A phenylalanine, flanked in its loop by an isoleucine and an aspartate, gives this site on a Bacteroidales phage tail protein a hydrophobic centre amid acidic side chains. A 63-residue helical minibinder is modelled against it. Nothing here has been assayed: the structures and all effects on binding are a model's predictions.

Target sequence: MSLYQDLNWAQGKKNLPGLRGVAYFINKKDIVKWPVLTDEGETVAACSTYTGDFELAADAKWKKVDVIQRKNSLTSEPQGERESTTVLNKLSVKHAGTDEEAIALQRYGNRDDLVWLVQDMNNQKKYRVVGSPIFDNITKVSLNLGSEATSEKATTIEVEATDECLPFYTGKIVTSEGDMNAPDPTPEGDV

Starting binder: GYYYDYYKSPELRYAYRIYKRLLRRRERRPPEPDGEDYERRRKNERRDDRNIEQVERFLKKFQ

This is the structural model for those sequences.
């Protein structure tokens, strides 16, 4: 099996910027067992996608954040000099509002090691994982209540995660509203 | 069975894969950074050391 394959021109496929309007997070301490990310798979997809489900502690569930689709970004850049073995995955999302749930995220999320799942506009069945089993994630939560009549209240969430790549996850997402399977991405109304 | 599942932990395989590469990079560091790139190189070395510490902390859980 070759570790490399052609990166072809994506004829007729959408290449939309940004992330969908929902992100999920969980405290890493509530993950009992991670799915598998192999480096010896039979396909490139097998080596870039976690296989299996996250197993969570009893009663633990992923938490949802409704995010503003056009005010987000996710980048993955190598850390350091040439021959780097790690990347820095940077997630930035914005939630409209600064109420009690956002305050709690600020109060505890700045200190906790949180793992995030996000879906970009083009990955209809896949989530991107921001976080790893080993490296501590840094989550910074800022509240802006606005200073003028036209200013909008918003909560900004910035995550920095060291990893070996920016992998996909296609497994189950256990939430208080039920188990979400990585469904086909659809326009804004499918959450 | 159970014995093999323990030694095939995805988290441990991830940790050893990265640890080996980070240690190899640390061993190849020049003894003295040159002056023009000193601050950038020192910043990268400190980050790599922090990453090594995190991997070692994780691995100690399995001793």
């Amino acid at each position: 099996m070759s570790l490399y394959q052609d990166l072809n021109w994506a004829q007729g496929k959408k290449n939309l910027p940004g992330l969908r309007g929902v992100a999920y997070f969980i405290n890493k301490k509530d993950i009992v067992k991670w799915p598998v990310l192999t480096d010896e798979g039979e396909t490139v997809a097998a080596c870039s996608t976690y296989t299996g489900d996250f197993e969570l502690a009893a009663d633990a569930k992923w938490k949802k954040v409704d995010v503003i689709q056009r005010k987000n970004s996710l980048t993955s850049e190598p850390q350091g000099e040439r021959e780097s073995t790690t990347v820095l995955n940077k997630l930035s999302v914005k939630h409209a509002g600064t109420d009690e749930e956002a305050i709690a995220l600020q109060r505890y999320g700045n200190r906790d090691d949180l793992v995030w799942l996000v879906q970009d506009m083009n990955n209809q069945k896949k989530y991107r994982v921001v976080g790893s089993p080993i490296f501590d994630n840094i989550t910074k939560v800022s509240l802006n209540l606005g200073s003028e009549a036209t200013s909008e209240k918003a909560t900004t969430i910035e995550v920095e995660a060291t990893d070996e790549c920016l992998p996909f996850y296609t497994g189950k997402i256990v939430t208080s509203e039920g188990d979400m399977n990585a469904p086909d991405p659809t326009p804004e109304g499918d959450v | 069975g159970y014995y093999y599942d323990y030694y095939k932990s995805p988290e441990l395989r991830y940790a050893y894969r990265i640890y080996k590469r980070l240690l190899r990079r640390r061993e190849r560091r020049p003894p003295e950074p040159d002056g023009e790139d000193y601050e950038r190189r020192r910043k990268n070395e400190r980050r790599d050391d922090r990453n090594i510490e995190q991997v070692e902390r994780f691995l100690k859980k399995f001793q």

The binder's second and third helices form the interface. Each round makes substitutions in the parent sequence, the best binder so far, and is compared with it.

Round 1 makes Glu11→Asp/Arg47→His/Arg57→Val. Glu11 lies against the target's Trp34 and Pro133, Arg47 hydrogen-bonds to the backbone of its Gln79, and Arg57 forms a salt bridge with its Asp136. The modelled interaction gets weaker. The binder cannot be placed reliably, so the new contacts are unknown, though shorter side chains may fall short of these partners.

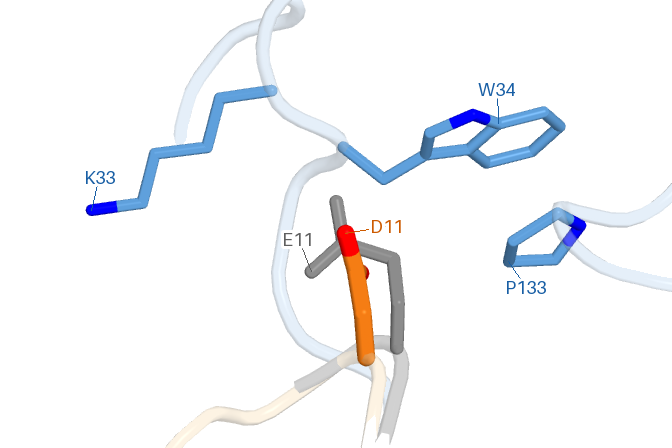
Glu11→Asp near target Trp34 and Pro133, with the old side chain gray, the new one orange and target residues blue. In every panel, a dashed line is a polar contact in that particular model; the text counts only contacts that most of the models share.

Round 2 tries Arg17→Leu/Gln54→Phe/Phe58→Met. On the target, Arg17 pairs with Asp39 and Glu164, Gln54 meets Phe135 and Asp136, and Phe58 rests on Ile134. The combination is predicted to diminish binding. No trustworthy pose emerges, but leucine cannot replace the salt bridges of Arg17, which is one possible cost.

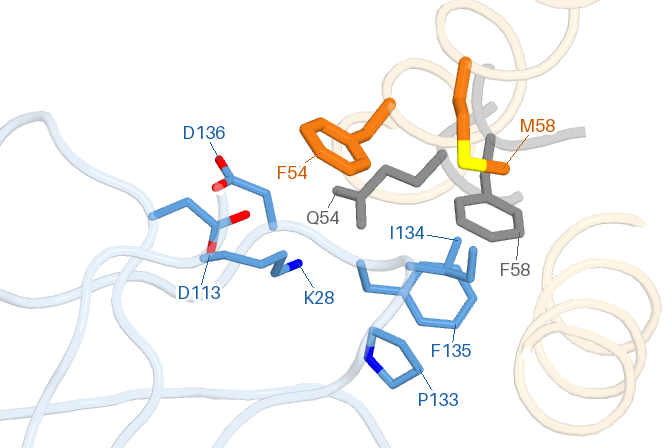
Gln54→Phe/Phe58→Met beside target Pro133, Ile134, Phe135 and Asp136.

Round 3 brings Arg25→Gln/Arg40→Gln/Asn51→Ala/Phe58→Asn. Both arginines only graze the target's loop around Glu81, while Asn51 and Phe58 cover its Phe135 and Ile134. Again the modelled interaction gets weaker, and the binder's position is uncertain. Smaller side chains at 51 and 58 may leave the hydrophobic centre poorly covered.

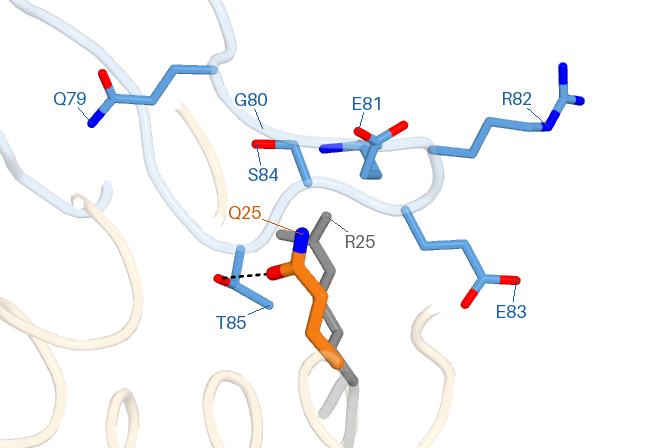
Arg25→Gln along the target stretch from Gln79 to Thr85.

Round 4 combines Tyr14→Thr/Arg41→Lys/Gln54→Phe. Tyr14 lies across the target's Ser132, Pro133, Ile134 and Glu164 and hydrogen-bonds to its Asp163. Arg41 has no lasting partner, and Gln54 bonds to the backbone of target Asp136. Predicted binding is about unchanged. Thr14 still meets Ile134 and Glu164, Lys41 brushes Glu81, and Phe54 covers Phe135 and Asp136, suggesting that neither lost hydrogen bond is essential.

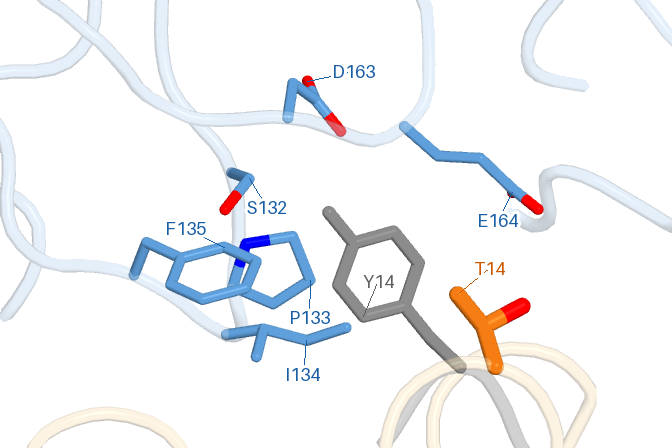
Tyr14→Thr among target Pro133, Ile134, Asp163 and Glu164.

Round 5 tests Arg25→Phe, at a second-helix position that skims the target from Gln79 to Thr85. The modelled interaction holds steady. The ring settles against target Glu83 and Thr85, but packing on this polar edge apparently adds little.

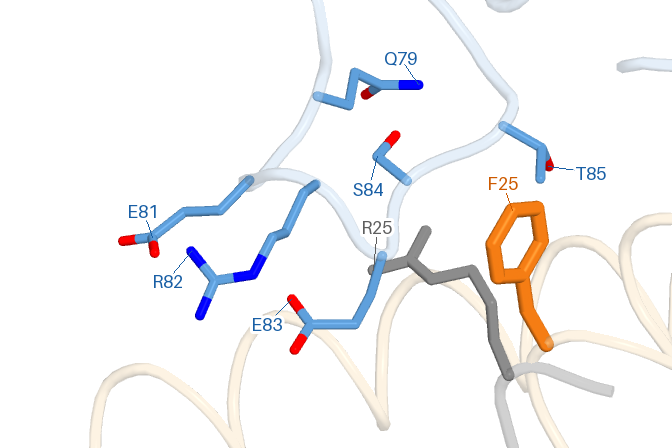
Arg25→Phe beside target Glu83, Ser84 and Thr85.

Round 6 makes Gln54→Arg, where the glutamine touches target Phe135 and Asp136. Predicted binding stays much the same. Arg54 bonds to the backbone of Ile134 and forms a salt bridge with Asp136, while the binder's Arg57 loses its own bridge to that aspartate. One pairing probably just replaces another.

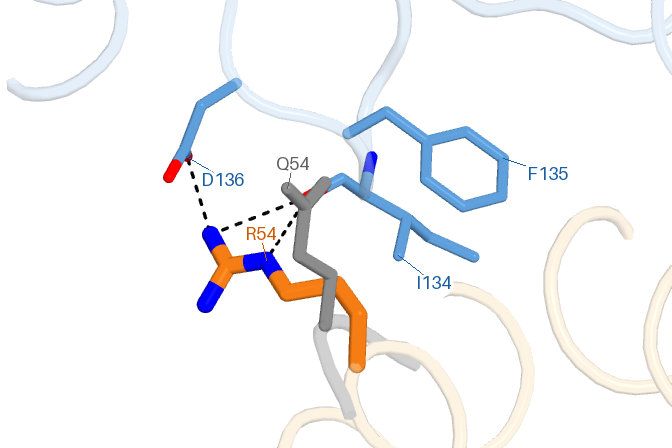
Gln54→Arg beside target Ile134, Phe135 and Asp136.

Round 7 makes Tyr14→Arg, replacing the ring that spans target Ser132 to Ile134 and reaches Asp163 and Glu164. The modelled interaction gets much stronger, and this becomes the parent sequence. Arg14 lies against target Leu37 and forms salt bridges with both Asp163 and Glu164. A long, positive side chain likely suits these adjacent carboxylates far better than a neutral one. The binder's Asn51 and Gln54 also gain hydrogen bonds, to Gln79 and Asp136 respectively.

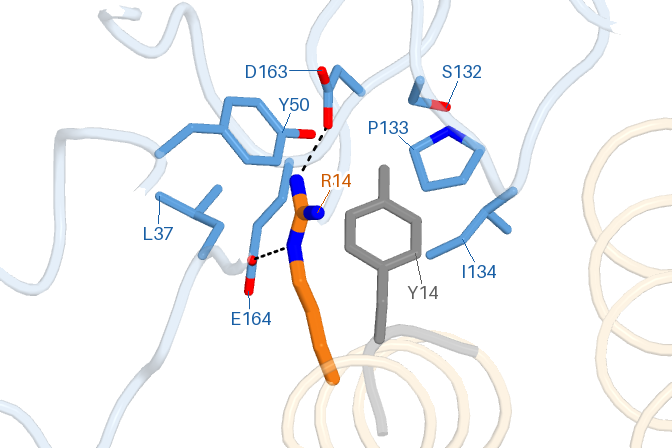
Tyr14→Arg among target Leu37, Ile134, Asp163 and Glu164.

Round 8 tries Arg14→Phe/Gln54→Lys/Phe58→Tyr. Arg14 holds the target's acidic pair, Gln54 bonds to its Asp136, and Phe58 covers its Pro133 and Ile134. The set is predicted to diminish binding sharply, and yields no dependable pose. Losing the charge at 14 is the likeliest cause, although the other substitutions may contribute.

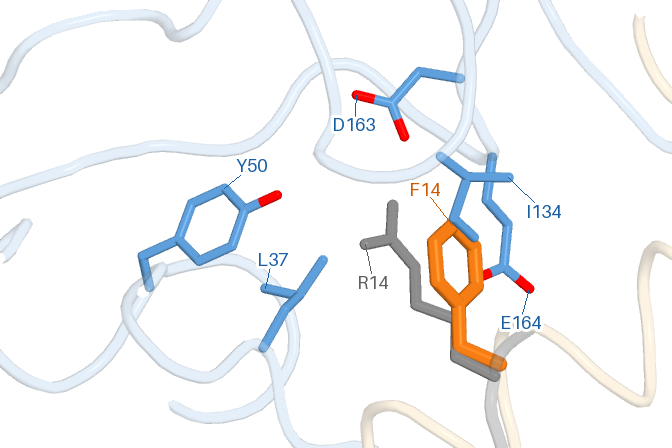
Arg14→Phe near target Leu37, Asp163 and Glu164.

Round 9 tests Arg21→Trp, on a second-helix residue that leans on target Thr85. The modelled interaction is neither appreciably stronger nor weaker. Tryptophan leans on the same threonine, so its larger surface seems to find nothing more to bury.

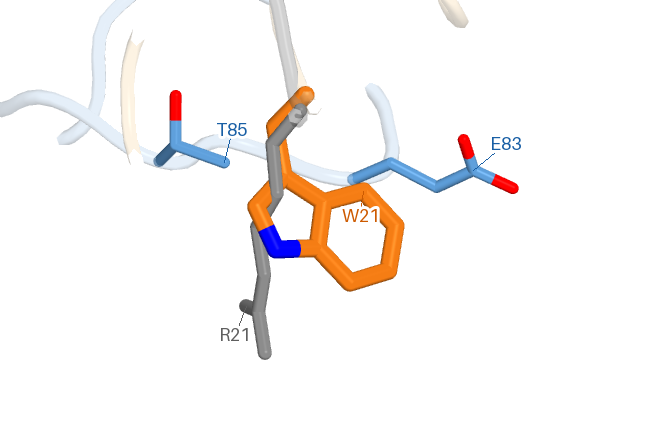
Arg21→Trp next to target Glu83 and Thr85.

Round 10 combines Tyr4→Glu/Glu11→Ile/Arg25→Ala/Val55→Thr. Tyr4, on the first helix, has no regular target contact. Glu11 by now only brushes target Pro35, Arg25 skims the loop around Glu83, and Val55 touches Ile134 and Phe135. Together they are predicted to boost binding, and all four enter the parent sequence. Ile11 nestles against target Trp34 and Pro133, Ala25 fits against Glu83 and Ser84, Thr55 keeps Ile134, and Glu4 remains free. The binder's Arg14 adds a hydrogen bond to target Tyr50. A hydrophobic side chain beside two rings is a plausible source of the gain, but no substitution is isolated.

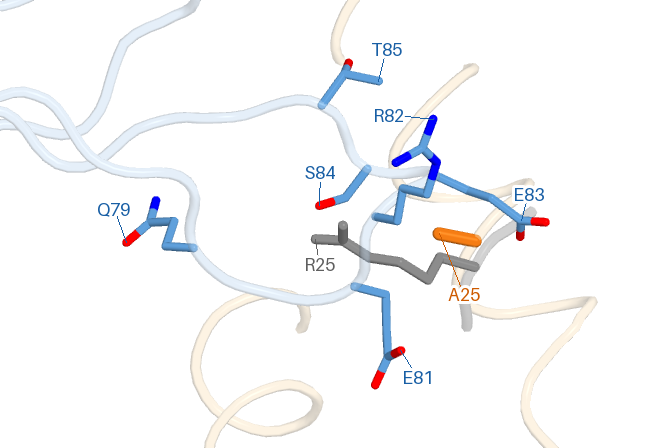
Arg25→Ala beside target Glu83, Ser84 and Thr85.

Round 11 brings Ile11→Phe/Arg14→Gln/Ala15→Thr/Glu45→Asn. On the target, Ile11 touches Trp34 and Pro133, Arg14 engages Tyr50, Asp163 and Glu164, Ala15 meets Ile134, and Glu45 sits near the similarly charged Glu81. The modelled interaction gets far weaker. Gln14 turns to Leu37 and Asp39, abandoning the acidic pair, and Phe11 loses Trp34. Thr15 keeps Ile134, and Asn45 hardly reaches Glu81. The lost salt bridges probably outweigh any relief from repulsion.

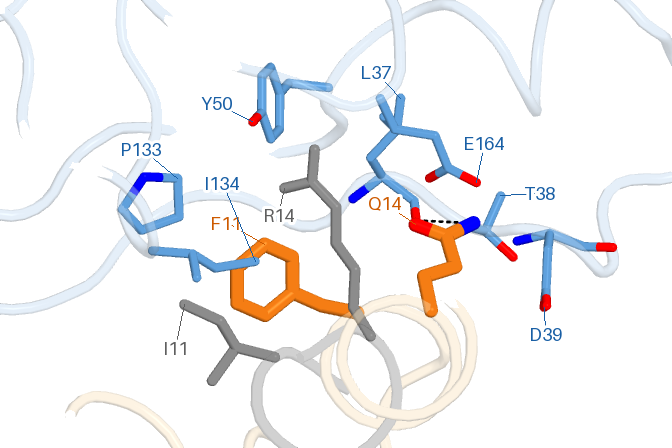
Arg14→Gln/Ile11→Phe near target Leu37, Asp39, Pro133 and Glu164.

Round 12 makes Arg17→His/Asn44→Gln/Arg47→His. Arg17 pairs with target Asp39, Asn44 lies on its Gly80 and Glu81, and Arg47 bonds to its Gln79. This is predicted to diminish binding. Both histidines hydrogen-bond to the same partners, and Gln44 bonds to the backbone of Gly80. Histidine is mostly neutral, however, so the loss may reflect giving up a salt bridge and positive charge near an acidic surface.

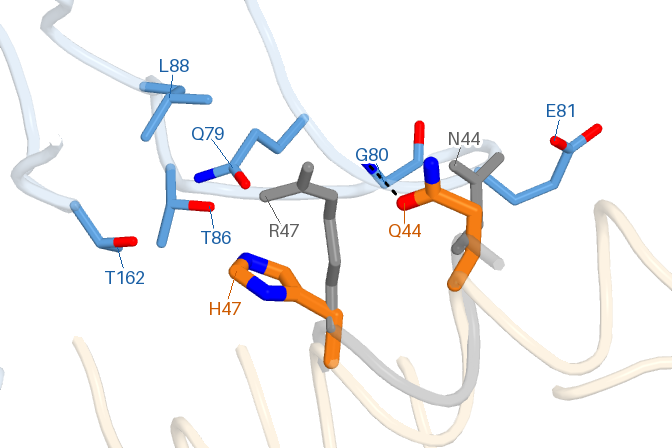
Arg47→His/Asn44→Gln beside target Gln79, Gly80 and Glu81.

Round 13 tries Asn51→Leu/Glu56→Arg/Lys60→Ala. Asn51 sits on target Phe135, while the other two have no consistent contact. The modelled interaction gets stronger, and all three join the parent sequence. Leu51 spans target Phe135 and Thr162, and the binder's Arg21 now bonds to the backbone of Arg82 and Glu83. Arg56 and Ala60 stay clear of the target. Leucine plausibly suits the aromatic surface better than an amide does, though the accompanying charge changes could also matter.

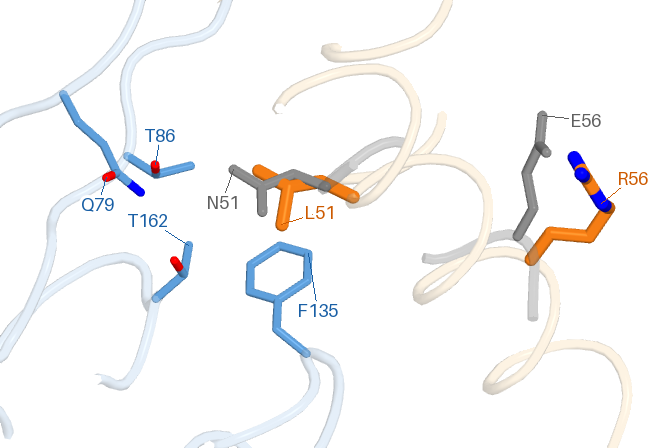
Asn51→Leu/Glu56→Arg, with target Gln79, Thr86, Phe135 and Thr162.

Round 14 tests Asp48→Leu, where the third-helix aspartate hydrogen-bonds to target Ser84. The substitution is predicted to diminish binding. Leucine cannot make that bond and scarcely reaches the serine, and the binder's Arg21 loses its backbone bonds to Arg82 and Glu83. Despite new contacts from the binder's Leu22 and Arg47, this suggests that Asp48 helps organize a polar network along the loop.

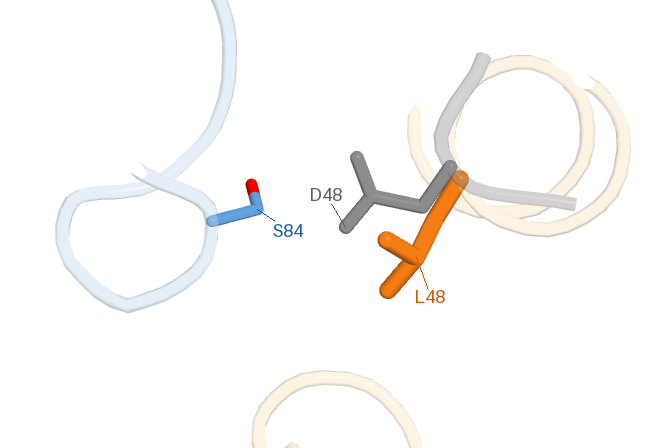
Asp48→Leu next to target Ser84.

Round 15 combines Ile18→Val/Arg40→Glu/Arg41→Tyr/Leu51→Glu. Ile18 and Leu51 both touch target Phe135, Arg40 pairs with its Glu81, and Arg41 grazes that same glutamate. The modelled interaction gets weaker. Val18 no longer reaches Phe135, and Glu40 and Tyr41 find no regular partner. Glu51 gains a hydrogen bond to target Thr86 but puts a charge against Phe135. Poorer hydrophobic cover and the lost salt bridge may both contribute.

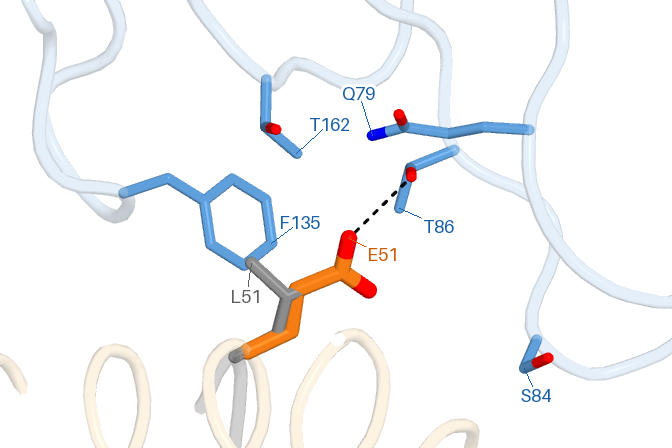
Leu51→Glu among target Thr86, Phe135 and Thr162.

The best design is the one from round 13, carrying Tyr4→Glu/Glu11→Ile/Tyr14→Arg/Arg25→Ala/Asn51→Leu/Val55→Thr/Glu56→Arg/Lys60→Ala. Its interface is modelled with confidence, and its predicted binding is far stronger than that of the starting binder.

Best design: GYYEDYYKSPILRRAYRIYKRLLRARERRPPEPDGEDYERRRKNERRDDRLIEQTRRFLAKFQ

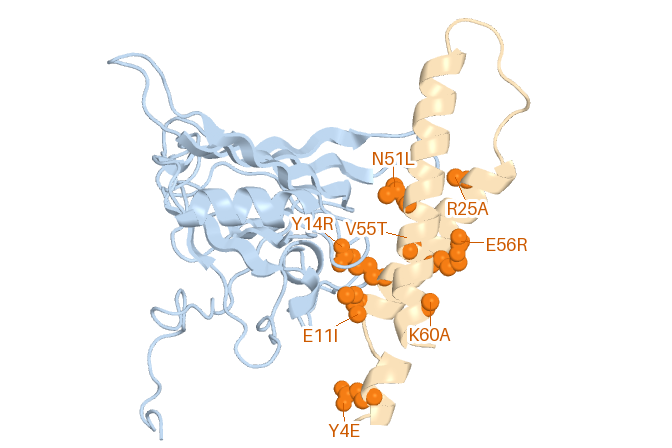
The whole final complex, with the target pale blue, the binder pale orange and side chains that differ from the start as orange spheres.

The predictions most clearly favor arginine at binder position 14, paired with the target's Asp163 and Glu164. With less certainty, since these positions changed in groups, they favor hydrophobic cover nearby: Ile11 on target Trp34 and Pro133, Ile18 and Leu51 on Phe135, and Phe58 on Pro133 and Ile134. Around the rim, the favored design sets Arg17, Arg40 and Arg57 against the target's Asp39, Glu81 and Asp136 respectively, with hydrogen bonds from Asp48 to target Ser84 and from Arg47 to target Gln79.

Binder positions 21, 25 and 54 tolerate quite different side chains, but extra bulk there brings no predicted gain, and neither does a second arginine for target Asp136. The predictions argue against neutral residues at 14, against replacing the rim's charged and polar partners with ones that cannot keep their bonds, and against shrinking or charging the side chains that cover the target's Phe135.